The target was a minor tail protein from an unclassified Caudoviricetes phage, or possibly one domain of it: MEIKIDVQPANVTKTADRLLEGDAVIWEGNLAVLVEAGFPAFKPDHVDMTLVVYTANGSARVNPIVDRKQEFMTVRMEAR

The starting binder was an antibody Fv: VH: EVQLVESGGGLVQPGGSLRLSCAASGFTFSSSTNHWVRQAPGKGLEWVAYIYPSADITYYADSVKGRFTISADTSKNTAYLQMNSLRAEDTAVYYCARWTWDDDDFSNPELYWGQGTLVTVSS VL: DIQMTQSPSSLSASVGDRVTITCRASQSIGINLAWYQQKPGKAPKLLIYSARRLQSGVPSRFSGSRSGTDFTLTISSLQPEDFATYYCQQQNSNLDYTFGQGTKVEIK

Backbone model:
């Protein structure tokens, strides 16, 4: 089973604290999908994130901890 | 090495007041957040209050809101819990807990606990 | 307010057993969940934060997992020093930092 995804820039940003699980963003020039996130008690002005980042060499998980107001460029993903 | 020492516990009548202190030795300023957690005899843990001094953020459990005030004096490396209008159900060992982290690296936070101080509210 | 329902309230197990403790949040808390161990007369000890992150110095037999609002602490092979009471705590910075009721793990 293979699903093709068309990716379009939404031309809209969200801050890290506004992203929802499943949202697609640009991370360091690549498509990434937010898998899970939270506001850690030790640093409540930050978001602890799990992203799956898709590069030319495949995909990788990264776990950045970012300022809760850091802006992310969102993308639309359309199944076809 | 971070060490936390609670003080100010004791016996008090209902309606009375106490002030708890949590004095830390070690690294404090932009790299810490502070909690008070209590445990009634033979019971589970109950979170009480939280302060993040660098962001001027405080939170309180509903059971203590309006009666307790958390504060910090960063120059003395000390957090406080002012407890007013005390009730029998406030009887507990009160622990302070402090998260610390490296300002350059948030991936390795540490949580330190004090030994606890007993507060007994009894007529 | 967020309710944290922890289960079981107690269990008996033998050294070497796989032990699983669960915690359910009454609403979404994302990954804002910690697990603590407490022995009688001692302050709690942090095991897991952010649902899955193992605290420095905690043995790798401890692990955390999440499925929606259900969280699990697993001890893959119980050791004698693991007999204690375990608590979950939700850590959503926009809300209370509520503890579960605790799970006492006893030697069988």
């Amino acid at each position: 089973m293979e699903i093709k995804i068309d990716v379009q820039p939404a031309n809209v940003t969200k801050t890290a604290d506004r992203l929802l699980e499943g949202d697609a963003v640009i991370w360091e020039g690549n498509l990434a999908v937010l898998v899970e996130a939270g506001f850690p008690a030790f640093k409540p002005d930050h978001v602890d994130m799990t992203l799956v980042v898709y590069t030319a060499n495949g995909s990788a998980r990264v776990n950045p901890i970012v300022d809760r107001k850091q802006e992310f460029m969102t993308v639309r993903m359309e199944a076809r | 090495e971070v060490q936390l020492v609670e003080s100010g516990g004791g016996l008090v009548q209902p309606g009375g007041s106490l002030r708890l202190s949590c004095a830390a030795s070690g690294f404090t300023f932009s790299s810490s957040t502070n909690h008070w957690v209590r445990q009634a005899p033979g019971k589970g843990l109950e979170w009480v209050a939280y302060i993040y001094p660098s962001a001027d953020i405080t939170y309180y459990a509903d059971s203590v809101k309006g009666r307790f005030t958390i504060s910090a004096d960063t120059s003395k490396n000390t957090a406080y819990l002012q407890m007013n209008s005390l009730r029998a159900e406030d009887t507990a060992v009160y622990y302070c807990a402090r998260w610390t982290w490296d300002d350059d690296d948030f991936s390795n936070p540490e949580l330190y606990w004090g030994q606890g101080t007993l507060v007994t509210v009894s007529s | 307010d967020i309710q944290m329902t922890q289960s079981p309230s107690s269990l008996s197990a033998s050294v070497g057993d796989r032990v699983t403790i669960t915690c359910r949040a009454s609403q979404s808390i994302g990954i804002n969940l910690a697990w603590y161990q407490q022995k009688p007369g001692k302050a709690p000890k942090l095991l897991i934060y952010s649902a899955r992150r193992l605290q420095s110095g905690v043995p790798s037999r401890f692990s955390g997992s999440r499925s929606g609002t259900d969280f699990t602490l697993t001890i893959s092979s119980l050791q004698p020093e693991d007999f204690a009471t375990y608590y979950c705590q939700q850590q959503n910075s926009n809300l209370d930092y509520t503890f579960g009721q605790g799970t006492k793990v006893e030697i069988k």

The site ran from Glu36 to Thr50, with Glu21, Asn63, Ile65 and Arg68 alongside. Initially, heavy-chain aromatics gathered around the target loop bearing Phe42, Lys43 and Pro44, while light-chain arginines met its acidic Glu21, Glu36 and Asp48. Antibody residues are labelled heavy or light and numbered sequentially along each chain; unlabelled residues are the target's.

Nothing was assayed: all structures and effects on binding were computed. Each mutant was compared with the parent, the best design up to that point.

## Mutant 1

The mutant carrying heavy Y52K, W99P and F106S was predicted to be affinity-lowering. It could not be placed reliably on the target. In the parent, heavy Tyr52 hydrogen-bonded to Lys43 and Asp45, heavy Trp99 lay against Phe42, and heavy Phe106 covered Lys43, His46 and Ile65. Removing these rings together probably sacrificed too much packing.

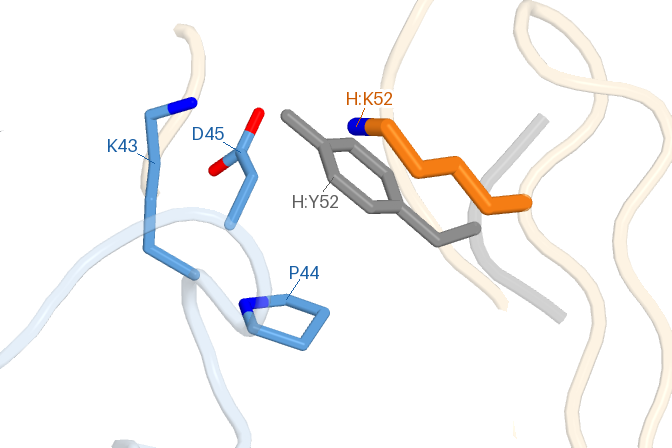
Heavy Y52K laid onto the parent's pose near Lys43, Pro44 and Asp45, with the old side chain gray, the new one orange and target residues blue. Only one of the repeated predictions is pictured each time, with dashes for its possible hydrogen bonds; the description keeps to bonds found in a majority of the models.

## Mutant 2

Heavy T33M with light N32G and R53T was predicted to leave binding about unchanged. Heavy Met33 traded a hydrogen bond to the Phe42 backbone for packing against Ala41 and Pro44. Light Gly32 lost the bond to the Phe39 backbone, and light Thr53 the salt bridge to Asp48. New contacts, including heavy Trp99 with Ala41, may have compensated. The parent was retained.

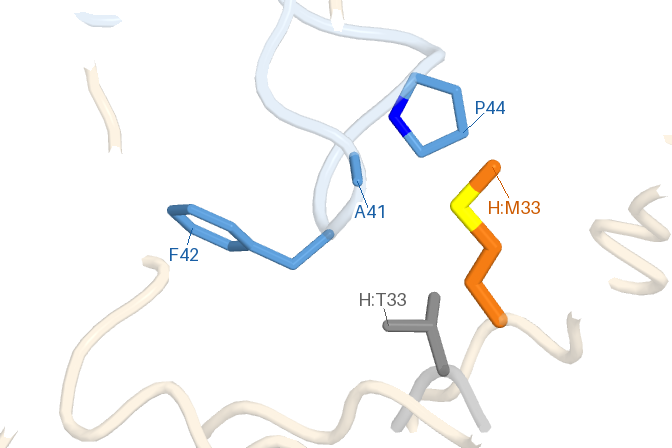
Heavy T33M beside Ala41, Phe42 and Pro44.

## Mutant 3

For light I31F with R53E, the prediction was weaker binding. No dependable pose emerged. Light Ile31 had fitted against Glu36, Ala37 and Asp48, pairing backbones with Ala37. A ring might have crowded that fit, while glutamate at light 53 would have faced the like charge of Asp48.

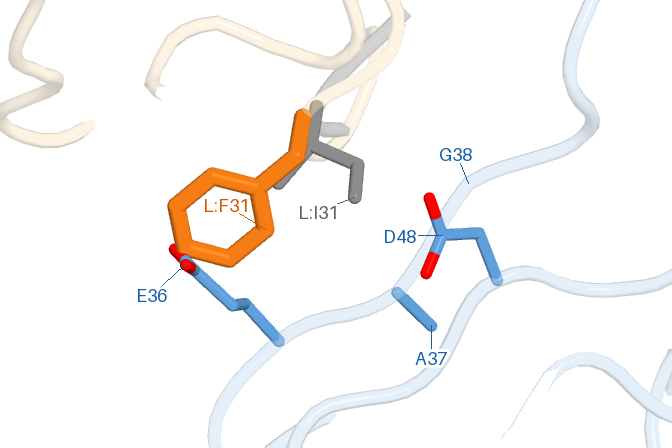
Light I31F laid onto the parent's pose near Glu36, Ala37 and Asp48.

## Mutant 4

With heavy W99M and light S50H, the antibody was expected to lose affinity. Its pose was uncertain. Methionine lacked the flat face that heavy Trp99 presented to Phe42, and histidine may have been too bulky where light Ser50 had hydrogen-bonded to Asp48.

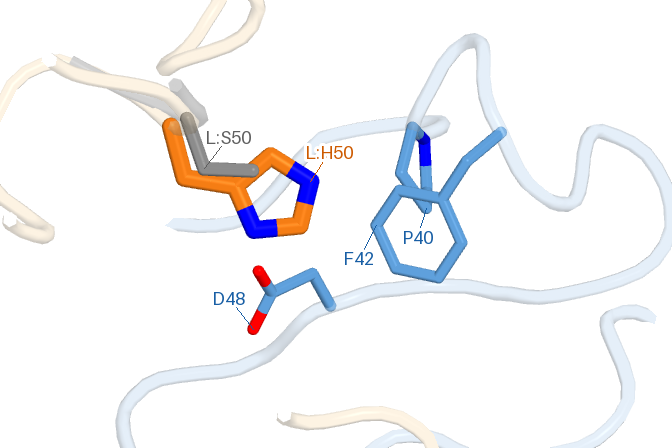
Light S50H laid onto the parent's pose near Pro40, Phe42 and Asp48.

## Mutant 5

Light I31L with R52N was classed as affinity-lowering in the prediction. Again the complex could not be modelled with confidence. Leucine shifted the branch point of the side chain facing Ala37, and neutral asparagine could not reproduce the salt bridge from light Arg52 to Glu36. Either might have been responsible.

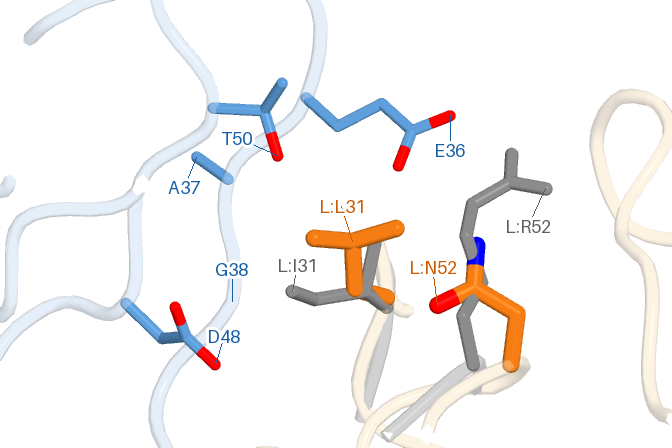
Light I31L and R52N near Glu36, Ala37 and Asp48.

## Mutant 6

Light N32S with S93A was predicted to strengthen binding greatly. Light Ser32 kept asparagine's hydrogen bond to the Phe39 backbone with a shorter side chain, while light Ala93 added nonpolar contact with Phe39 to that with Pro44. Heavy Trp99 reached Ala41, heavy Phe106 reached Phe42, and light Asn92 met Phe39, although heavy Tyr50 lost its bond to the Ala41 backbone. The smaller residues plausibly let the target loop settle more closely. This mutant became the parent.

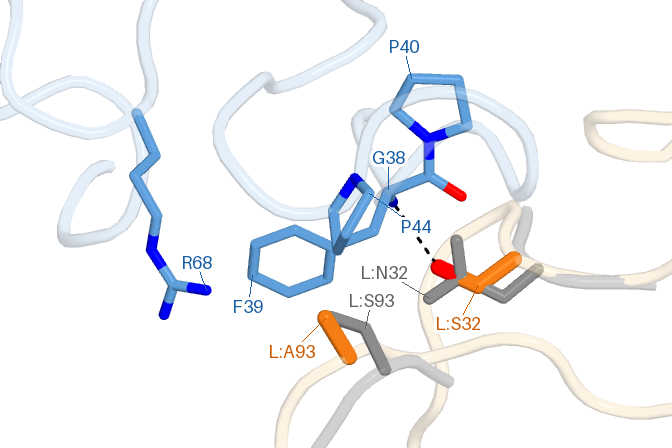
Light N32S and S93A beside Gly38, Phe39 and Pro44.

## Mutant 7

For heavy F106I with light S50Y, computed binding fell sharply. Heavy Ile106 held Lys43 and Ile65 but lost Phe42 and His46. Light Tyr50 lay against Phe39, Pro40 and Asp48 without serine's hydrogen bond, and light Arg66 lost its salt bridge to Glu36. The added ring may have disturbed the acidic patch.

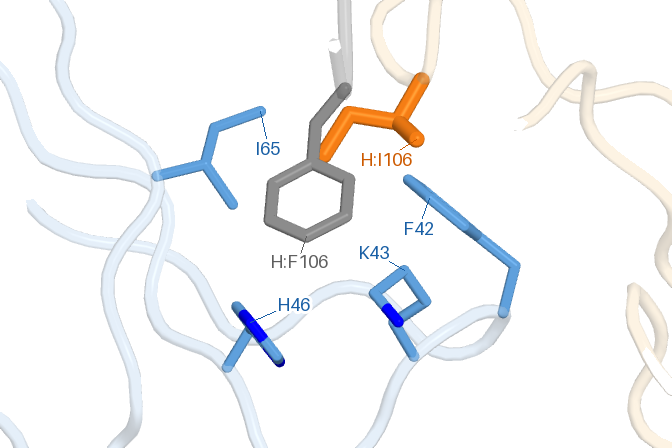
Heavy F106I among Phe42, Lys43, His46 and Ile65.

## Mutant 8

With heavy T33E and light S50N and R53E, the antibody was expected to lose much affinity. Light Asn50 preserved the hydrogen bond to Asp48, but neither glutamate found a stable partner, so the bond to the Phe42 backbone and a salt bridge to Asp48 disappeared. Heavy-chain contacts with Lys43 and Ile65 also thinned. Repulsion from Asp48 was one likely contributor.

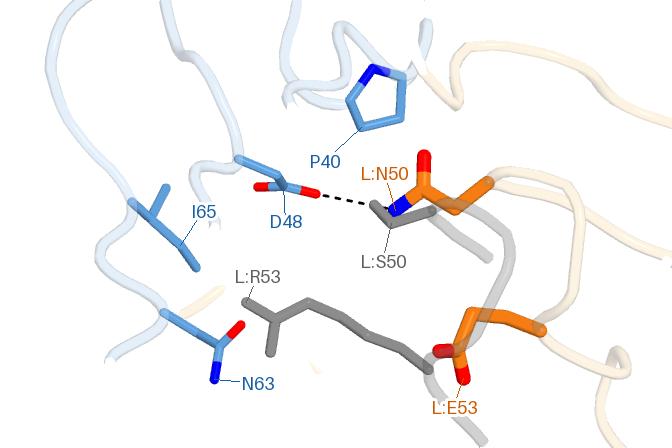
Light S50N and R53E near Pro40, Asp48, Asn63 and Ile65.

## Mutant 9

Light S32N with N92K was predicted to be affinity-lowering. The restored light Asn32 still bonded to the Phe39 backbone, but light Lys92 gave up packing on Phe39. Heavy Trp99 lost Ala41, heavy Phe106 lost Phe42, and light Ala93 lost Pro44. This fitted the idea that serine allowed closer seating, although the lysine could also have been responsible.

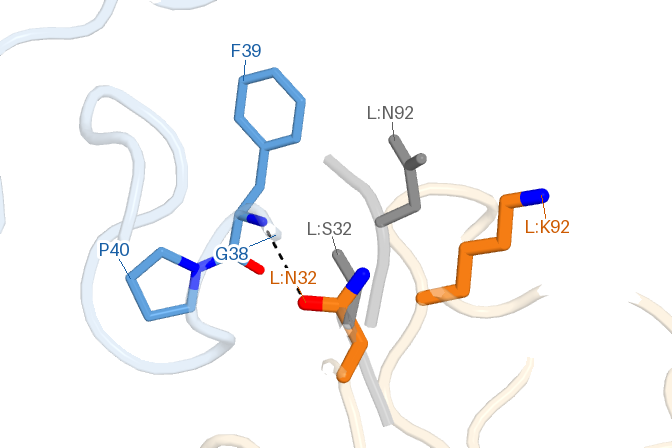
Light S32N and N92K beside Gly38, Phe39 and Pro40.

## Mutant 10

Heavy D103E and F106L with light N94D were predicted to strengthen binding. Heavy Glu103, one methylene longer than the unengaged aspartate, formed a salt bridge with Lys43. Light Asp94 turned a hydrogen bond with Arg68 into a salt bridge. Heavy Leu106 released His46 but kept Phe42, Lys43 and Ile65, and light Arg52 gained bonds to Asp48, Thr50 and the Met49 backbone. Better charge pairing probably helped, though no substitution was tested alone. This mutant became the parent.

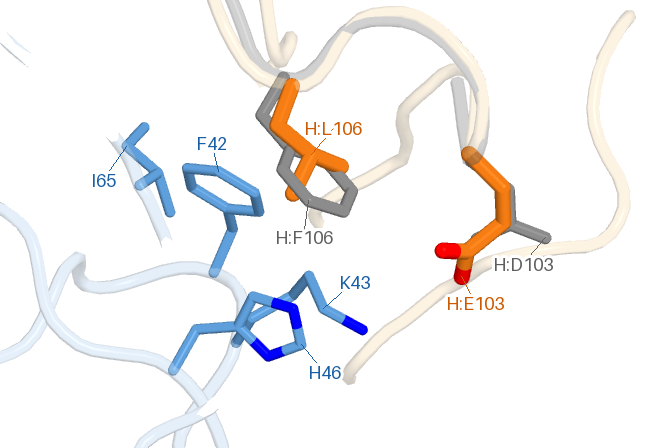
Heavy F106L and D103E near Phe42, Lys43, His46 and Ile65.

## Mutant 11

For heavy F29S, S32Y and S107N, predicted binding stayed roughly level. None of the original residues had engaged the target consistently, and among the replacements only heavy Asn107 brushed Asn63 and Ile65. These positions appeared peripheral, and the parent was kept.

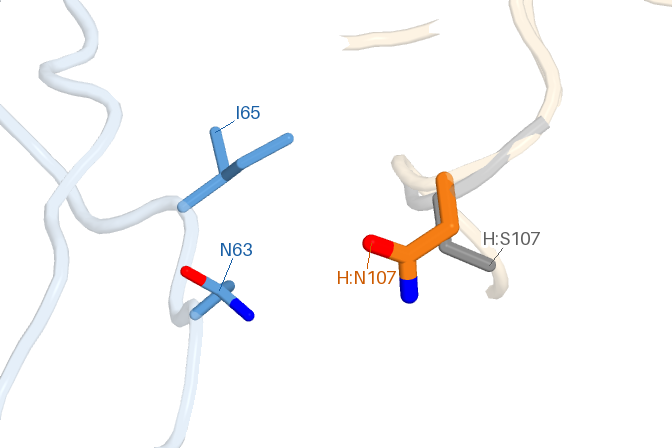
Heavy S107N near Asn63 and Ile65.

## Mutant 12

With light S32V and R53S, the antibody was expected to bind far more weakly. Light Val32 touched Gly38, Phe39 and Pro40 but had no hydroxyl for the Phe39 backbone. Light Ser53 abandoned arginine's contacts with Asp48, Asn63 and Ile65, and light Arg52 lost its recently gained bonds. Mutant 2 had tolerated glycine and threonine here, so valine's bulk or this parent's more extensive arginine network may have made the difference.

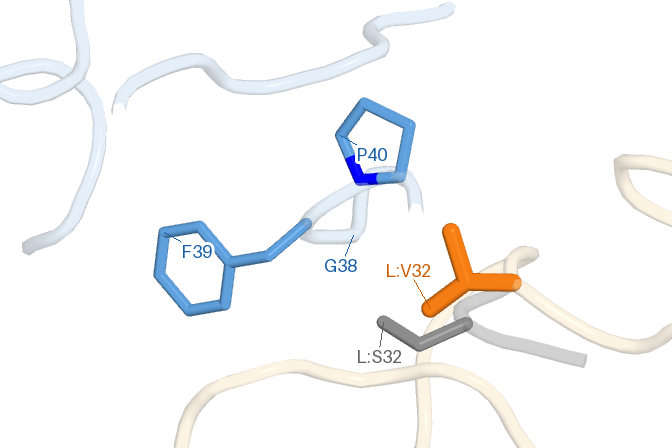
Light S32V beside Gly38, Phe39 and Pro40.

## Mutant 13

Heavy N34D with D56G was predicted to be roughly affinity-preserving. Neither position made lasting target contact before or after, which probably explained why changing their charges mattered little. Neither substitution was carried forward.

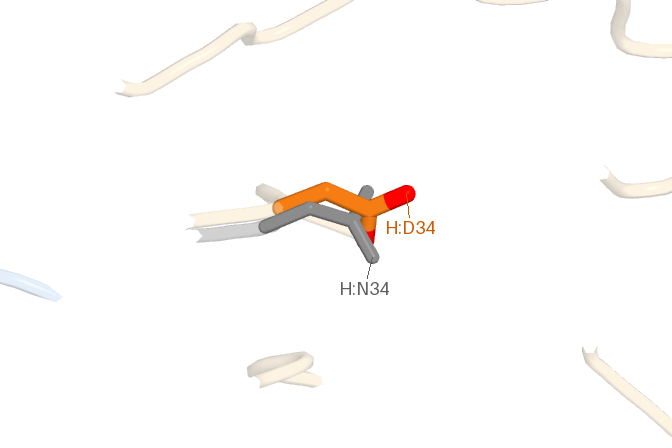
Heavy N34D, with no target residue close enough to be drawn.

## Mutant 14

Heavy Y52W with L106G was predicted to weaken binding severely. Heavy Trp52 packed along Lys43, Pro44 and Asp45 but lost tyrosine's hydrogen bond to Lys43. Heavy Gly106 only grazed Phe42 and Ile65, presumably leaving a gap where leucine had been. Heavy Thr33 also lost its bond to the Phe42 backbone, and light Arg52 its bridge to Asp48.

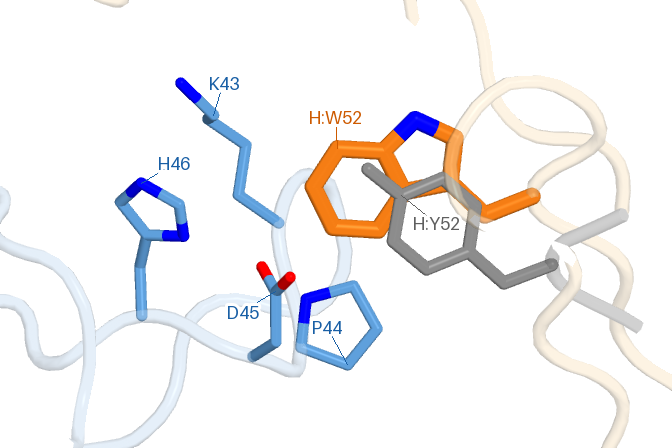
Heavy Y52W beside Lys43, Pro44, Asp45 and His46.

## Mutant 15

For heavy W99F with light N92F, modelled binding went down. The smaller ring of heavy Phe99 kept Phe42 but no longer reached Ala41. Light Phe92 met Phe39, as asparagine had, without adding a partner. The reach of tryptophan may therefore have mattered beyond aromaticity alone.

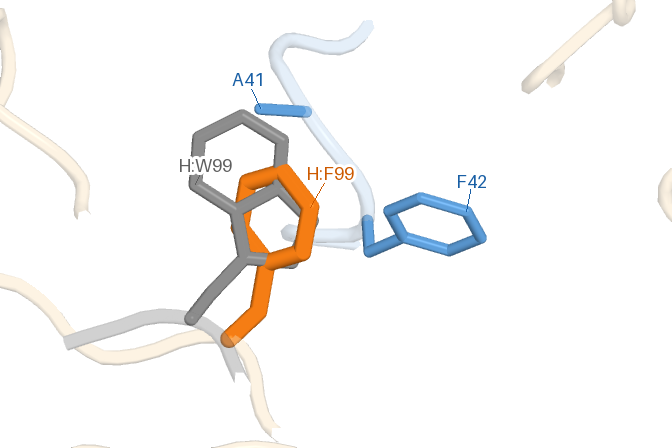
Heavy W99F beside Ala41 and Phe42.

## Mutant 16

With heavy P109M and light D94S, the antibody was expected to lose affinity. Heavy Met109 still touched Phe42, but light Ser94 lost both Phe39 and the salt bridge to Arg68. The missing charge pair offered the simplest explanation, although replacing proline could also have loosened the heavy-chain loop.

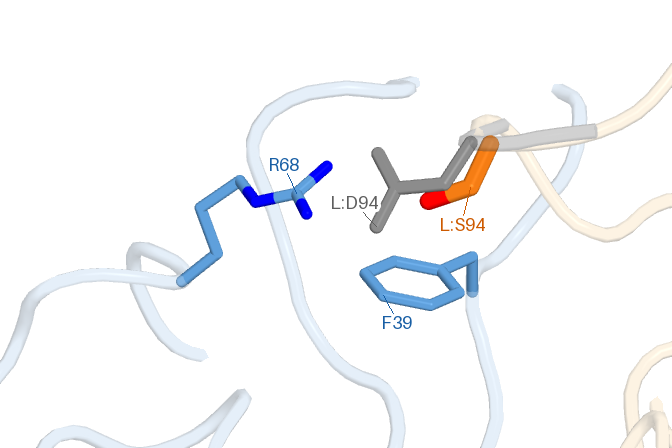
Light D94S near Phe39 and Arg68.

## Mutant 17

Light Q91I with L95P was predicted to be essentially affinity-preserving. Light Ile91 rested against Ala41 as glutamine had, and light 95 remained unengaged. Light Asp94 slipped off Phe39, as in mutants 11 and 13, suggesting that this packing was dispensable. The parent was retained.

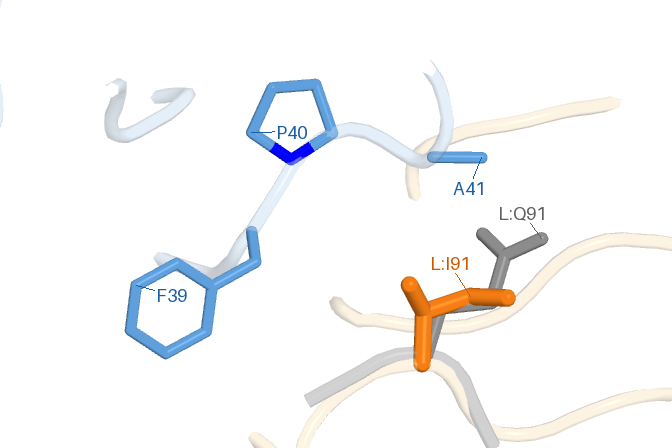
Light Q91I beside Phe39, Pro40 and Ala41.

## The final design

The best design was mutant 10, carrying heavy D103E and F106L and light N32S, S93A and N94D: VH: EVQLVESGGGLVQPGGSLRLSCAASGFTFSSSTNHWVRQAPGKGLEWVAYIYPSADITYYADSVKGRFTISADTSKNTAYLQMNSLRAEDTAVYYCARWTWDEDDLSNPELYWGQGTLVTVSS VL: DIQMTQSPSSLSASVGDRVTITCRASQSIGISLAWYQQKPGKAPKLLIYSARRLQSGVPSRFSGSRSGTDFTLTISSLQPEDFATYYCQQQNADLDYTFGQGTKVEIK

Its interface was modelled with confidence, and it was predicted to bind far better than the starting antibody.

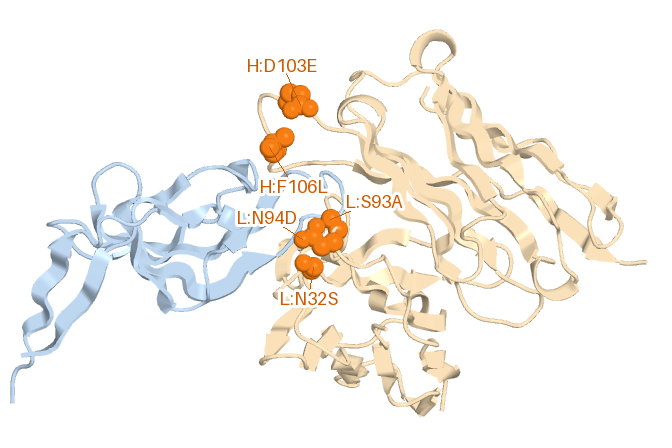
The final complex, with the target pale blue, the binder pale orange and side chains that differ from the start as orange spheres.

## What the predictions favored

The predictions favored a close nonpolar fit around the target's Phe39 to Pro44 loop. Heavy Trp99, Trp101, Leu106 and Pro109 surrounded Phe42, while heavy Thr33 bonded to its backbone and heavy Tyr52 to Lys43. Small residues suited the Phe39 side: serine at light 32 for the backbone hydrogen bond, and alanine at light 93 for packing. Light Ile31 fitted against Ala37, and light Ser50 offered a compact partner for Asp48.

Around this core, the predictions favored complementary charges: arginines at light 52, 53 and 66 facing Glu21, Glu36 and Asp48, glutamate at heavy 103 facing Lys43, and aspartate at light 94 facing Arg68.

The changes to avoid were an acid at light 53, larger side chains at light 32 or 50, replacement of light Ile31 or heavy Tyr52, a smaller residue at heavy 99, and glycine or serine at heavy 106. Each appeared only alongside other substitutions, so its individual cost remained an inference.